# Working Through a Binder for an Acyl Carrier Protein

The target is an acyl carrier protein from Eubacteriales.

Target sequence: MIDKLRKIISENIFVEMENLEKLSSNDKLTNIGLDSINLIYIIGEIEEQFGFNFIDEELFLENFETLEKISDLINKRKNVNIDDSRIKK

Starting binder sequence: PPESRAEVRRRQARGAARLLNRLAARLRRPGEPLDSPRTQRAVNRRLRELLGATPDEIRRLRRAIAAA

Computed backbone of the complex, before any changes:
């Protein structure tokens, strides 16, 4: 998962993979150039590549500040999507 | 294996368009088209509130989606 996230980020922030590998999972991505526009592109790519849609409550810049936060969101949504489908029936 | 820059831009535009359309569908009033000016202003406001996007950034994003 983390390697896939680094690749998505490198394609949208225009940062070398070597620099992303040096980044701690808790380091702020704004330090390497995350902004609101490339975040929108990153969100869209995560949704397409992982096969789910974020909900409005998850679409805050704060929730995408670090690799760890993004990974936690993806894992949570993958599990909740399964449960939400069953709950809505 | 590597995607061209045009292919990347098109993929990025598709993802962004899906997100904006999802927001529009949630923010539209019953009977309003998704592209109504009221609905689109609400989408822009949500992008500013949630992600901190400036009006200029939003205009650039929408142009990129339309060009793809």
């Amino acid at each position: 998962m983390i390697d896939k996230l680094r690749k998505i980020i490198s394609e949208n922030i225009f940062v070398e993979m070597e620099n992303l590998e040096k980044l701690s999972s808790n380091d702020k991505l704004t330090n390497i150039g995350l902004d609101s526009i490339n975040l929108i592109y990153i969100i869209g790519e995560i949704e397409e590549q992982f096969g789910f849609n974020f909900i409005d409550e998850e679409l805050f810049l704060e929730n995408f500040e670090t690799l760890e936060k993004i990974s936690d969101l993806i894992n949570k949504r993958k599990n909740v999507n399964i449960d939400d489908s069953r709950i809505k029936k | 294996p590597p995607e061209s820059r045009a292919e990347v831009r098109r993929r990025q535009a598709r993802g962004a368009a899906r997100l904006l359309n999802r927001l529009a569908a949630r923010l539209r009033r019953p009977g309003e088209p998704l592209d109504s000016p009221r609905t689109q202003r609400a989408v822009n406001r949500r992008l500013r509130e949630l992600l901190g996007a400036t009006p200029d950034e939003i205009r650039r994003l929408r142009r990129a989606i339309a060009a793809a």

Everything here, structures and outcomes alike, is computed: a structure prediction model's view of the interface decides each answer, and no assay has been run.

## Around F60 and Y41 of the target

Step 1. Identify the impact of R14E and L50P, made together, on the predicted binding strength of the starting design. R14, on binder helix 1, only just reaches target E48. L50, on helix 2, packs against target L59 and F60, and its backbone hydrogen-bonds with the backbone of L61.

Prediction: binding strength is essentially unaffected, so the starting design remains the working design. E14 has no steady contact. P50 keeps F60 and the backbone bond to L61 but loses L59, while nearby L51 lets go of I40 and the backbone of G52 gains a hydrogen bond to S36. Probably little changes because P50 is still nonpolar and R14 was contributing little.

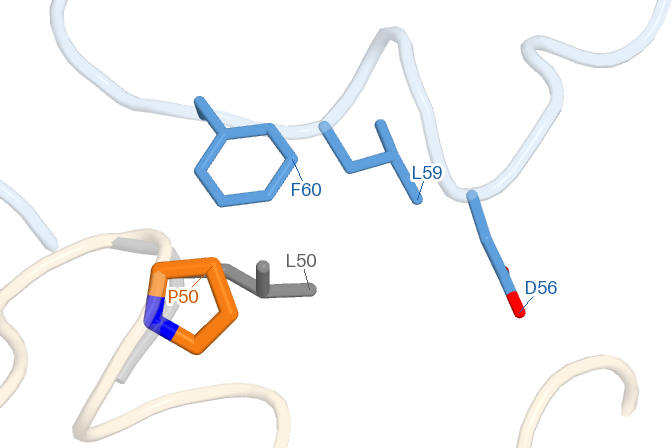
L50P with target residues D56, L59 and F60; the old side chain is gray, the new one orange and the target blue. The close-ups each come from a single predicted structure, whose polar contacts are dashed; the text follows the consensus of the predictions, so the two can differ.

Step 2. Is predicted binding preserved, improved or reduced following Q12S, R14K and R18L? All three positions are on helix 1. Q12 hydrogen-bonds to target N12 and packs against Y41; R14 lies at the edge of E48; R18 lies near E48 and N53.

Prediction: reduced, and the mutations are dropped. S12 keeps both of Q12's contacts, and K14 makes none that lasts. L18 stays near E48 only. Elsewhere, binder R5 and V8 gain packing on target F14 and E11. A plausible cause is R18L, which removes a positive charge beside an acidic residue, though the three mutations are not separated.

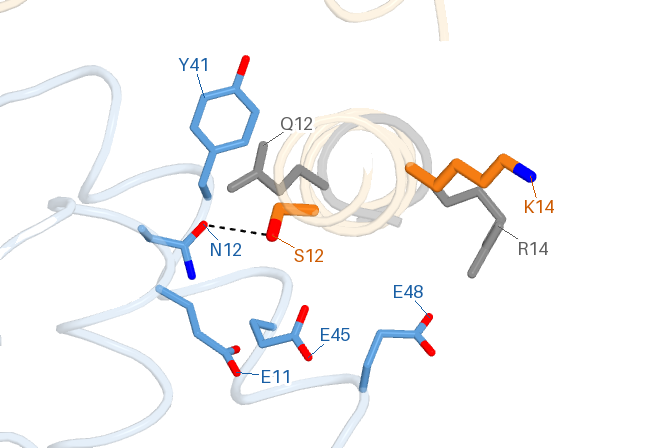
Q12S and R14K with target residues E11, N12, Y41, E45 and E48.

## Around S36 and D56 of the target

Step 3. Would L23V, A53L and A64G leave the binder binding the target any differently from the working design? L23, on helix 1, grazes target D56. A53, in the loop between helices 2 and 3, sits close to S36, and A64, on helix 3, is near Y41.

Prediction: no, essentially no differently; the working design stands. L53 now packs on S36 and I40, V23 still only grazes D56, and G64 loses touch with Y41. The larger side chain at 53 may be offset by the smaller ones at 23 and 64, but this trio cannot show it.

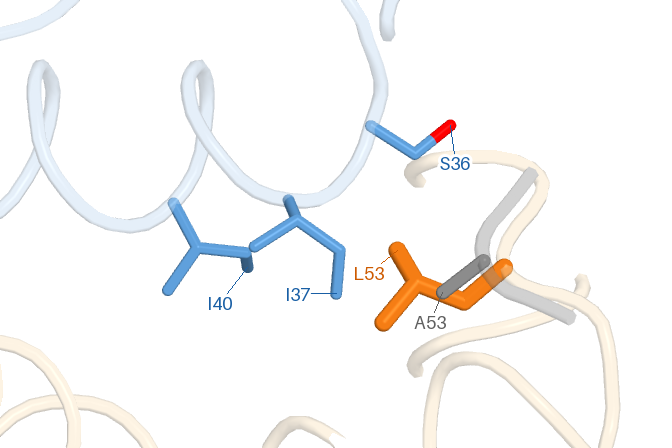
A53L with target residues S36, I37 and I40.

Step 4. Identify the impact of R22H, R26V and A53E on predicted binding strength. On helix 1, R22 forms a salt bridge with target E47 and both hydrogen-bonds to and packs on N53, while R26 forms a salt bridge with D56 and packs on it. A53 is the loop residue near S36.

Prediction: binding strength is about unchanged, and the mutations are not kept. H22 retains only the packing on N53, and V26 merely grazes D56. E53, however, hydrogen-bonds to S36 and packs on it, and binder L19 now packs on I40. These gains may compensate for the two lost salt bridges.

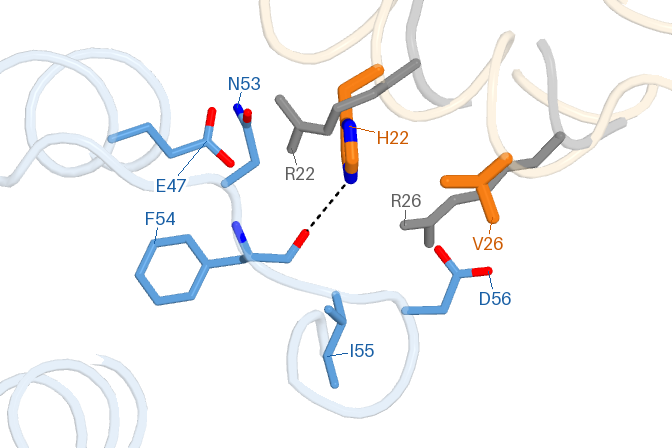
R22H and R26V with target residues E47, N53, F54, I55 and D56.

Step 5. Is predicted binding preserved, improved or reduced following L23F and A53M? The old residues are the same light neighbors as before: L23 beside target D56, A53 beside S36.

Prediction: improved, and the design with F23 and M53 becomes the working design. F23 packs on D56 and L59, M53 packs on S36, and binder R60 picks up packing on I37. Both new side chains are larger and nonpolar, which probably lets them cover more of the target. Which one matters more is not isolated.

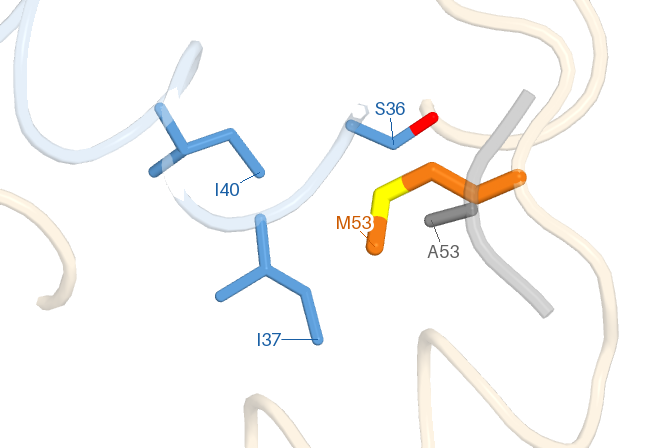
A53M with target residues S36, I37 and I40.

## The I37, I40 and Y41 patch of the target

Step 6. Would L51I and L61K leave the binder binding the target any differently from the working design? L51, on helix 2, packs on target I40, and its backbone hydrogen-bonds to S36. L61, on helix 3, packs on I37, I40 and Y41.

Prediction: yes, far more weakly, so both are rejected. The model can no longer place either residue against the target with confidence. L61K is the likelier culprit, since it puts a charge where a nonpolar side chain met a largely greasy patch, whereas isoleucine is still nonpolar. The pair was only tried together, however.

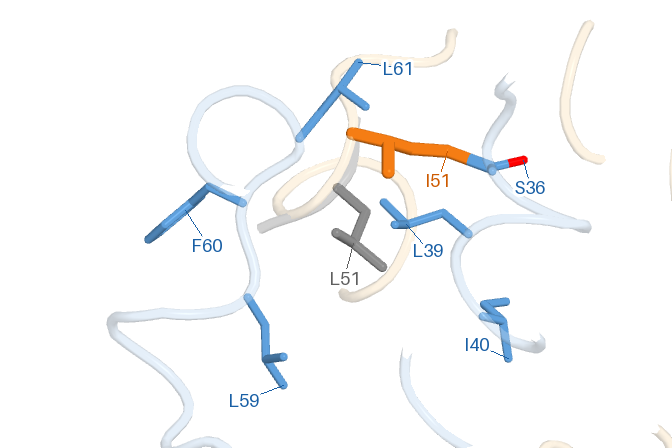
L51I with target residues S36, L39, I40, L59, F60 and L61.

Step 7. Identify the impact of E49L, E57D and L61A on predicted binding strength. E49, on helix 2, is at the fringe of target F60. E57, on helix 3, is close to S36 and I37, and L61 packs on I37, I40 and Y41.

Prediction: binding strength decreases greatly, and the working design is unchanged. A61 retains only a slight touch on Y41. L49 makes no steady contact, while D57 hydrogen-bonds to S36 and packs on I37. The likely reason is size: alanine is too small to fill leucine's place, and the gains at 57 do not make up for it.

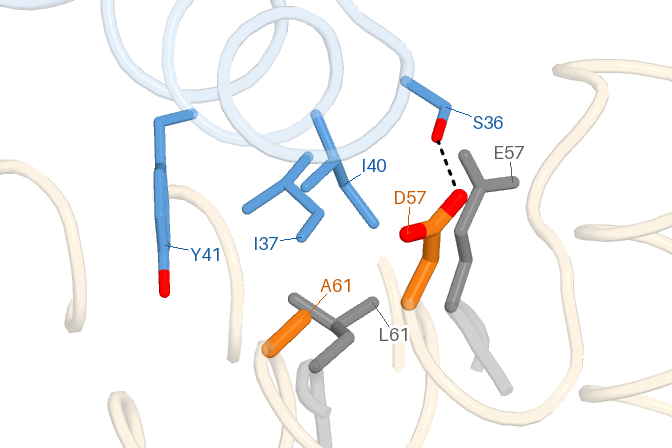
L61A and E57D with target residues S36, I37, I40 and Y41.

## The L59 and F60 loop of the target

Step 8. Is predicted binding preserved, improved or reduced following A16L, R22N and L50W? A16, on helix 1, packs on target Y41. R22 forms a salt bridge with E47 and packs on N53. L50 packs on D56, L59 and F60 and shares a backbone hydrogen bond with L61.

Prediction: greatly reduced; none of the three is kept. Yet L16 adds I40 to its packing, and W50 keeps every contact L50 had. N22 hydrogen-bonds to N53 but loses the salt bridge with E47. That loss came at no predicted cost in step 4, so the contacts do not explain a drop this large.

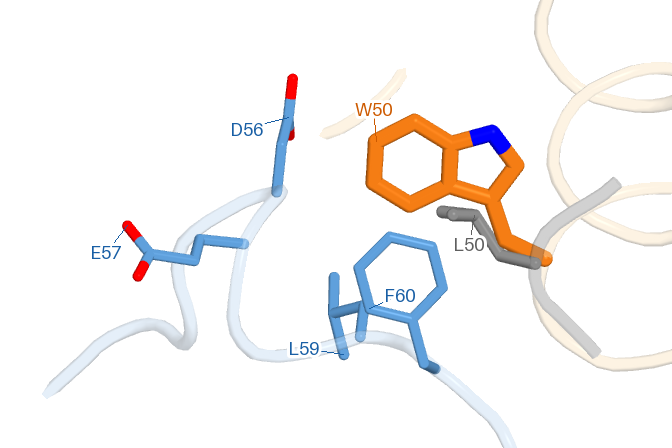
L50W with target residues D56, E57, L59 and F60.

## Helix 1 and helix 3, away from the target

Step 9. Would P1S and V8A leave the binder binding the target any differently from the working design? P1, at the start of the chain, and V8, on helix 1, have no steady contact with the target.

Prediction: yes, more strongly, and S1 and A8 join the working design. Neither new residue touches the target either, so the contacts offer no explanation. Any benefit would have to be indirect, perhaps through the binder's own fold.

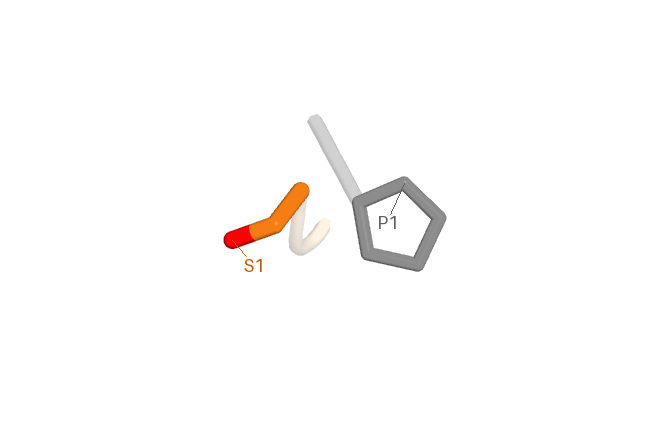
P1S, with no target residue close enough to be drawn.

Step 10. Identify the impact of E7Q, N44D and R59E on predicted binding strength. These positions, on helices 1, 2 and 3 respectively, all lack steady target contacts.

Prediction: binding strength decreases, and the mutations are discarded. Q7, D44 and E59 are as far from the target as the residues they replace. All three alter charge, but nothing in the contacts shows how that would weaken binding or which mutation is responsible.

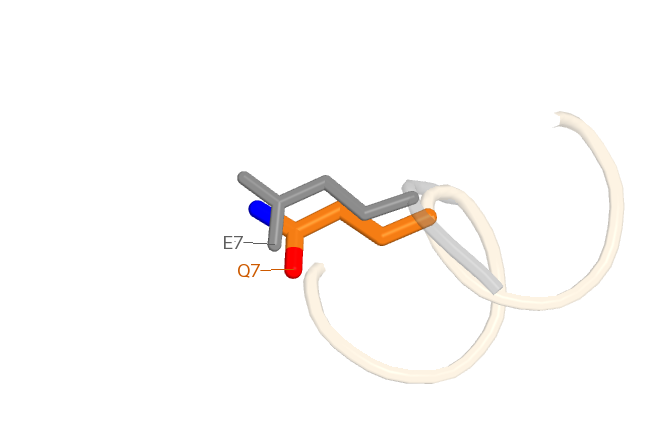
E7Q, with no target residue close enough to be drawn.

## Around E48 and D56 of the target

Step 11. Is predicted binding preserved, improved or reduced following R18G and L47T? R18, on helix 1, now forms a salt bridge with target E48. L47, on helix 2, lightly touches I40.

Prediction: greatly reduced, so the working design keeps R18 and L47. Neither G18 nor T47 has a steady contact. Losing the positive charge opposite E48 is a likely contributor, in line with the weaker prediction for the group containing R18L in step 2. L47T may add to the loss.

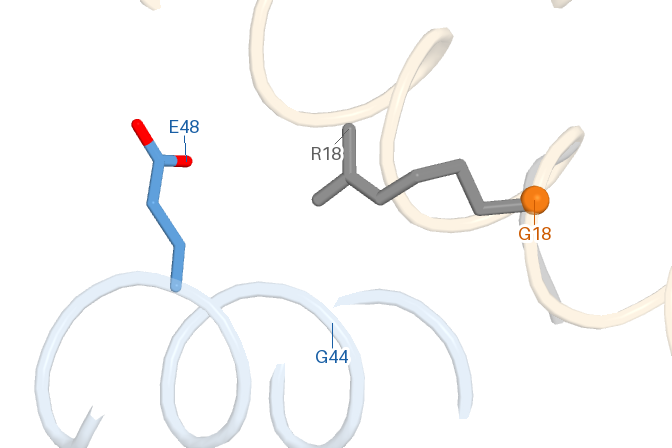
R18G with target residues G44 and E48.

Step 12. Would R22N, F23H and L50V leave the binder binding the target any differently from the working design? R22 forms a salt bridge with target E47 and packs on N53. F23 packs on D56 and L59. L50 packs on F60 and pairs backbone to backbone with L61.

Prediction: yes, far more weakly, and all three are dropped. N22 just touches N53, and H23 just touches D56 and L59. V50 packs on L59 and F60 and keeps the backbone bond. One likely factor is that histidine is more polar than phenylalanine and covers this spot less well, but the mutations were not tested apart.

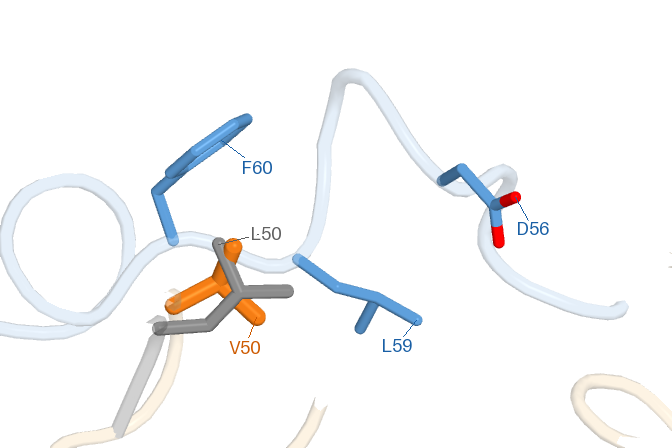
L50V with target residues D56, L59 and F60.

## The outer faces of helix 1 and helix 3

Step 13. Identify the impact of R5P, A17S and R59E on predicted binding strength. R5 and A17 are on helix 1 and R59 is on helix 3; none has a steady target contact.

Prediction: binding strength increases, and all three are carried forward. P5, S17 and E59 make no steady target contact, so the contacts are silent on the cause. R59E also belonged to the weaker group in step 10, which shows how much a mutation's company can matter.

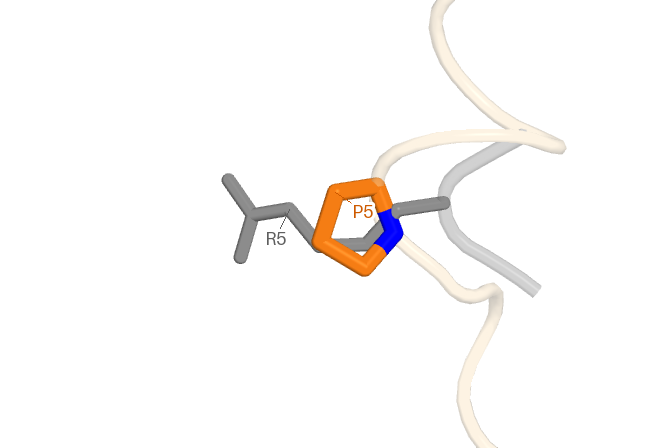
R5P, with no target residue close enough to be drawn.

## Between D56 and I37 of the target

Step 14. Is predicted binding preserved, improved or reduced following R26H and R60Y? R26, on helix 1, forms a salt bridge with target D56. R60, on helix 3, packs on I37.

Prediction: preserved, at about the same level, so the working design does not change. H26 only grazes D56, Y60 still packs on I37, and the backbone of L51 gains a hydrogen bond to S36. The retained packing at 60 may help explain the small effect, and R26V in step 4 also came without a predicted penalty.

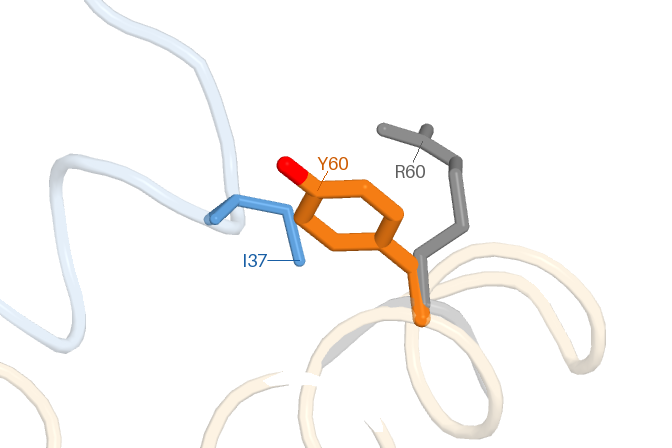
R60Y with target residue I37.

Step 15. Would L19Y, L50Y and E57D leave the binder binding the target any differently from the working design? L19, on helix 1, packs on target I40. L50 packs on D56, L59 and F60 and shares the backbone bond with L61. E57 packs on I37.

Prediction: yes, far more weakly, and the mutations are rejected. Y19 reaches I40, I43 and L59, while Y50 keeps L59, F60 and the backbone bond. D57 barely meets I37, R22 loses its packing on N53, and L61 loses I40. The bulkier, more polar tyrosines may disturb their neighbors, though E57D is not ruled out.

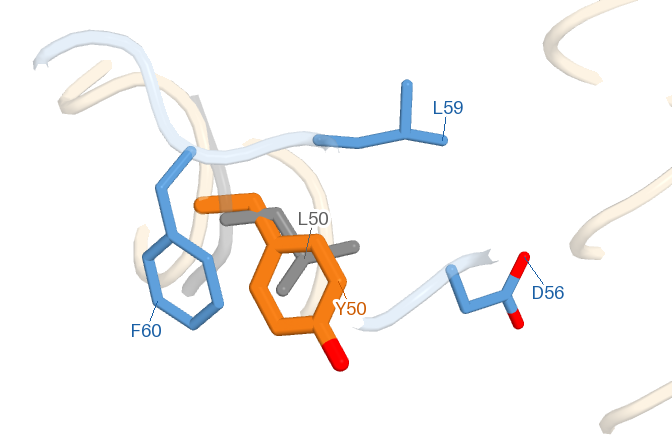
L50Y with target residues D56, L59 and F60.

Step 16. Identify the impact of E49Q and E57A on predicted binding strength. E49, on helix 2, has no steady target contact, and E57, on helix 3, packs on I37.

Prediction: binding strength is about unchanged, and neither mutation is kept. Q49 still makes no steady contact. A57 lies lightly against S36 and I37, and L51 shifts its packing from I40 to I43. E57 has no positively charged partner here, so losing its charge probably costs little.

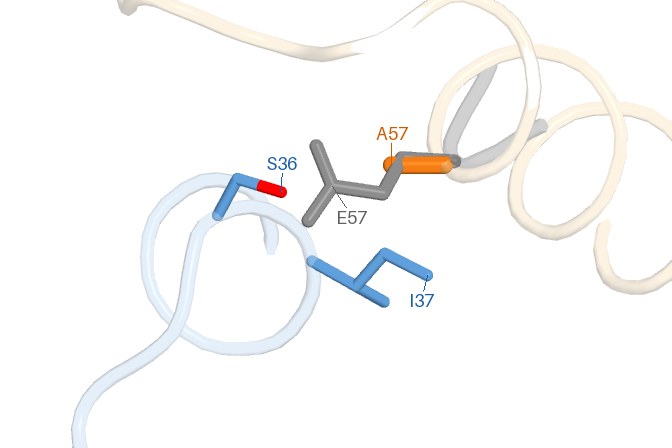
E57A with target residues S36 and I37.

## The finished design

The best design is the one reached in step 13. It carries P1S, R5P, V8A, A17S, L23F, A53M and R59E, and its predicted binding is far stronger than that of the starting design.

Final binder sequence: SPESPAEARRRQARGASRLLNRFAARLRRPGEPLDSPRTQRAVNRRLRELLGMTPDEIERLRRAIAAA

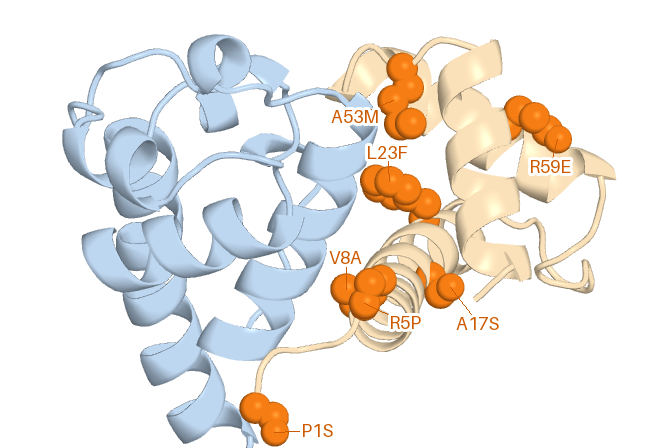
The whole final complex, with the target pale blue, the binder pale orange and the side chains that differ from the start shown as orange spheres.

## What this target wants from a binder

The predictions favor a nonpolar core flanked by positive charge. In the core, binder L61 meets target I40 and Y41, L19 and L51 meet I40, and L50 covers D56, L59 and F60. Leucine is the safest choice at 61: the groups containing lysine or alanine there are both predicted to be far weaker. At 50, proline came without a predicted cost, but the groups with tryptophan, valine or tyrosine fell far, always alongside other mutations.

Position 23 favors a large aromatic, phenylalanine, against D56 and L59; valine brought no gain, and histidine appeared in a much weaker group. Position 53 tolerates leucine and glutamate, but methionine is the choice in the improved pair.

Around this core, arginines suit the target's acidic residues: R11 with E45, R18 with E48, R22 with E47, and R26 and R46 with D56. R18 has the most support, since both groups that removed it are predicted to be weaker. R22 and R26 look more forgiving, as some replacements cost nothing.

The predictions advise against charge or a much smaller side chain at 61, and against giving up the arginine at 18. They also caution that a new contact is no guarantee of stronger predicted binding, and that residues far from the target can shift the result for reasons the contacts do not reveal.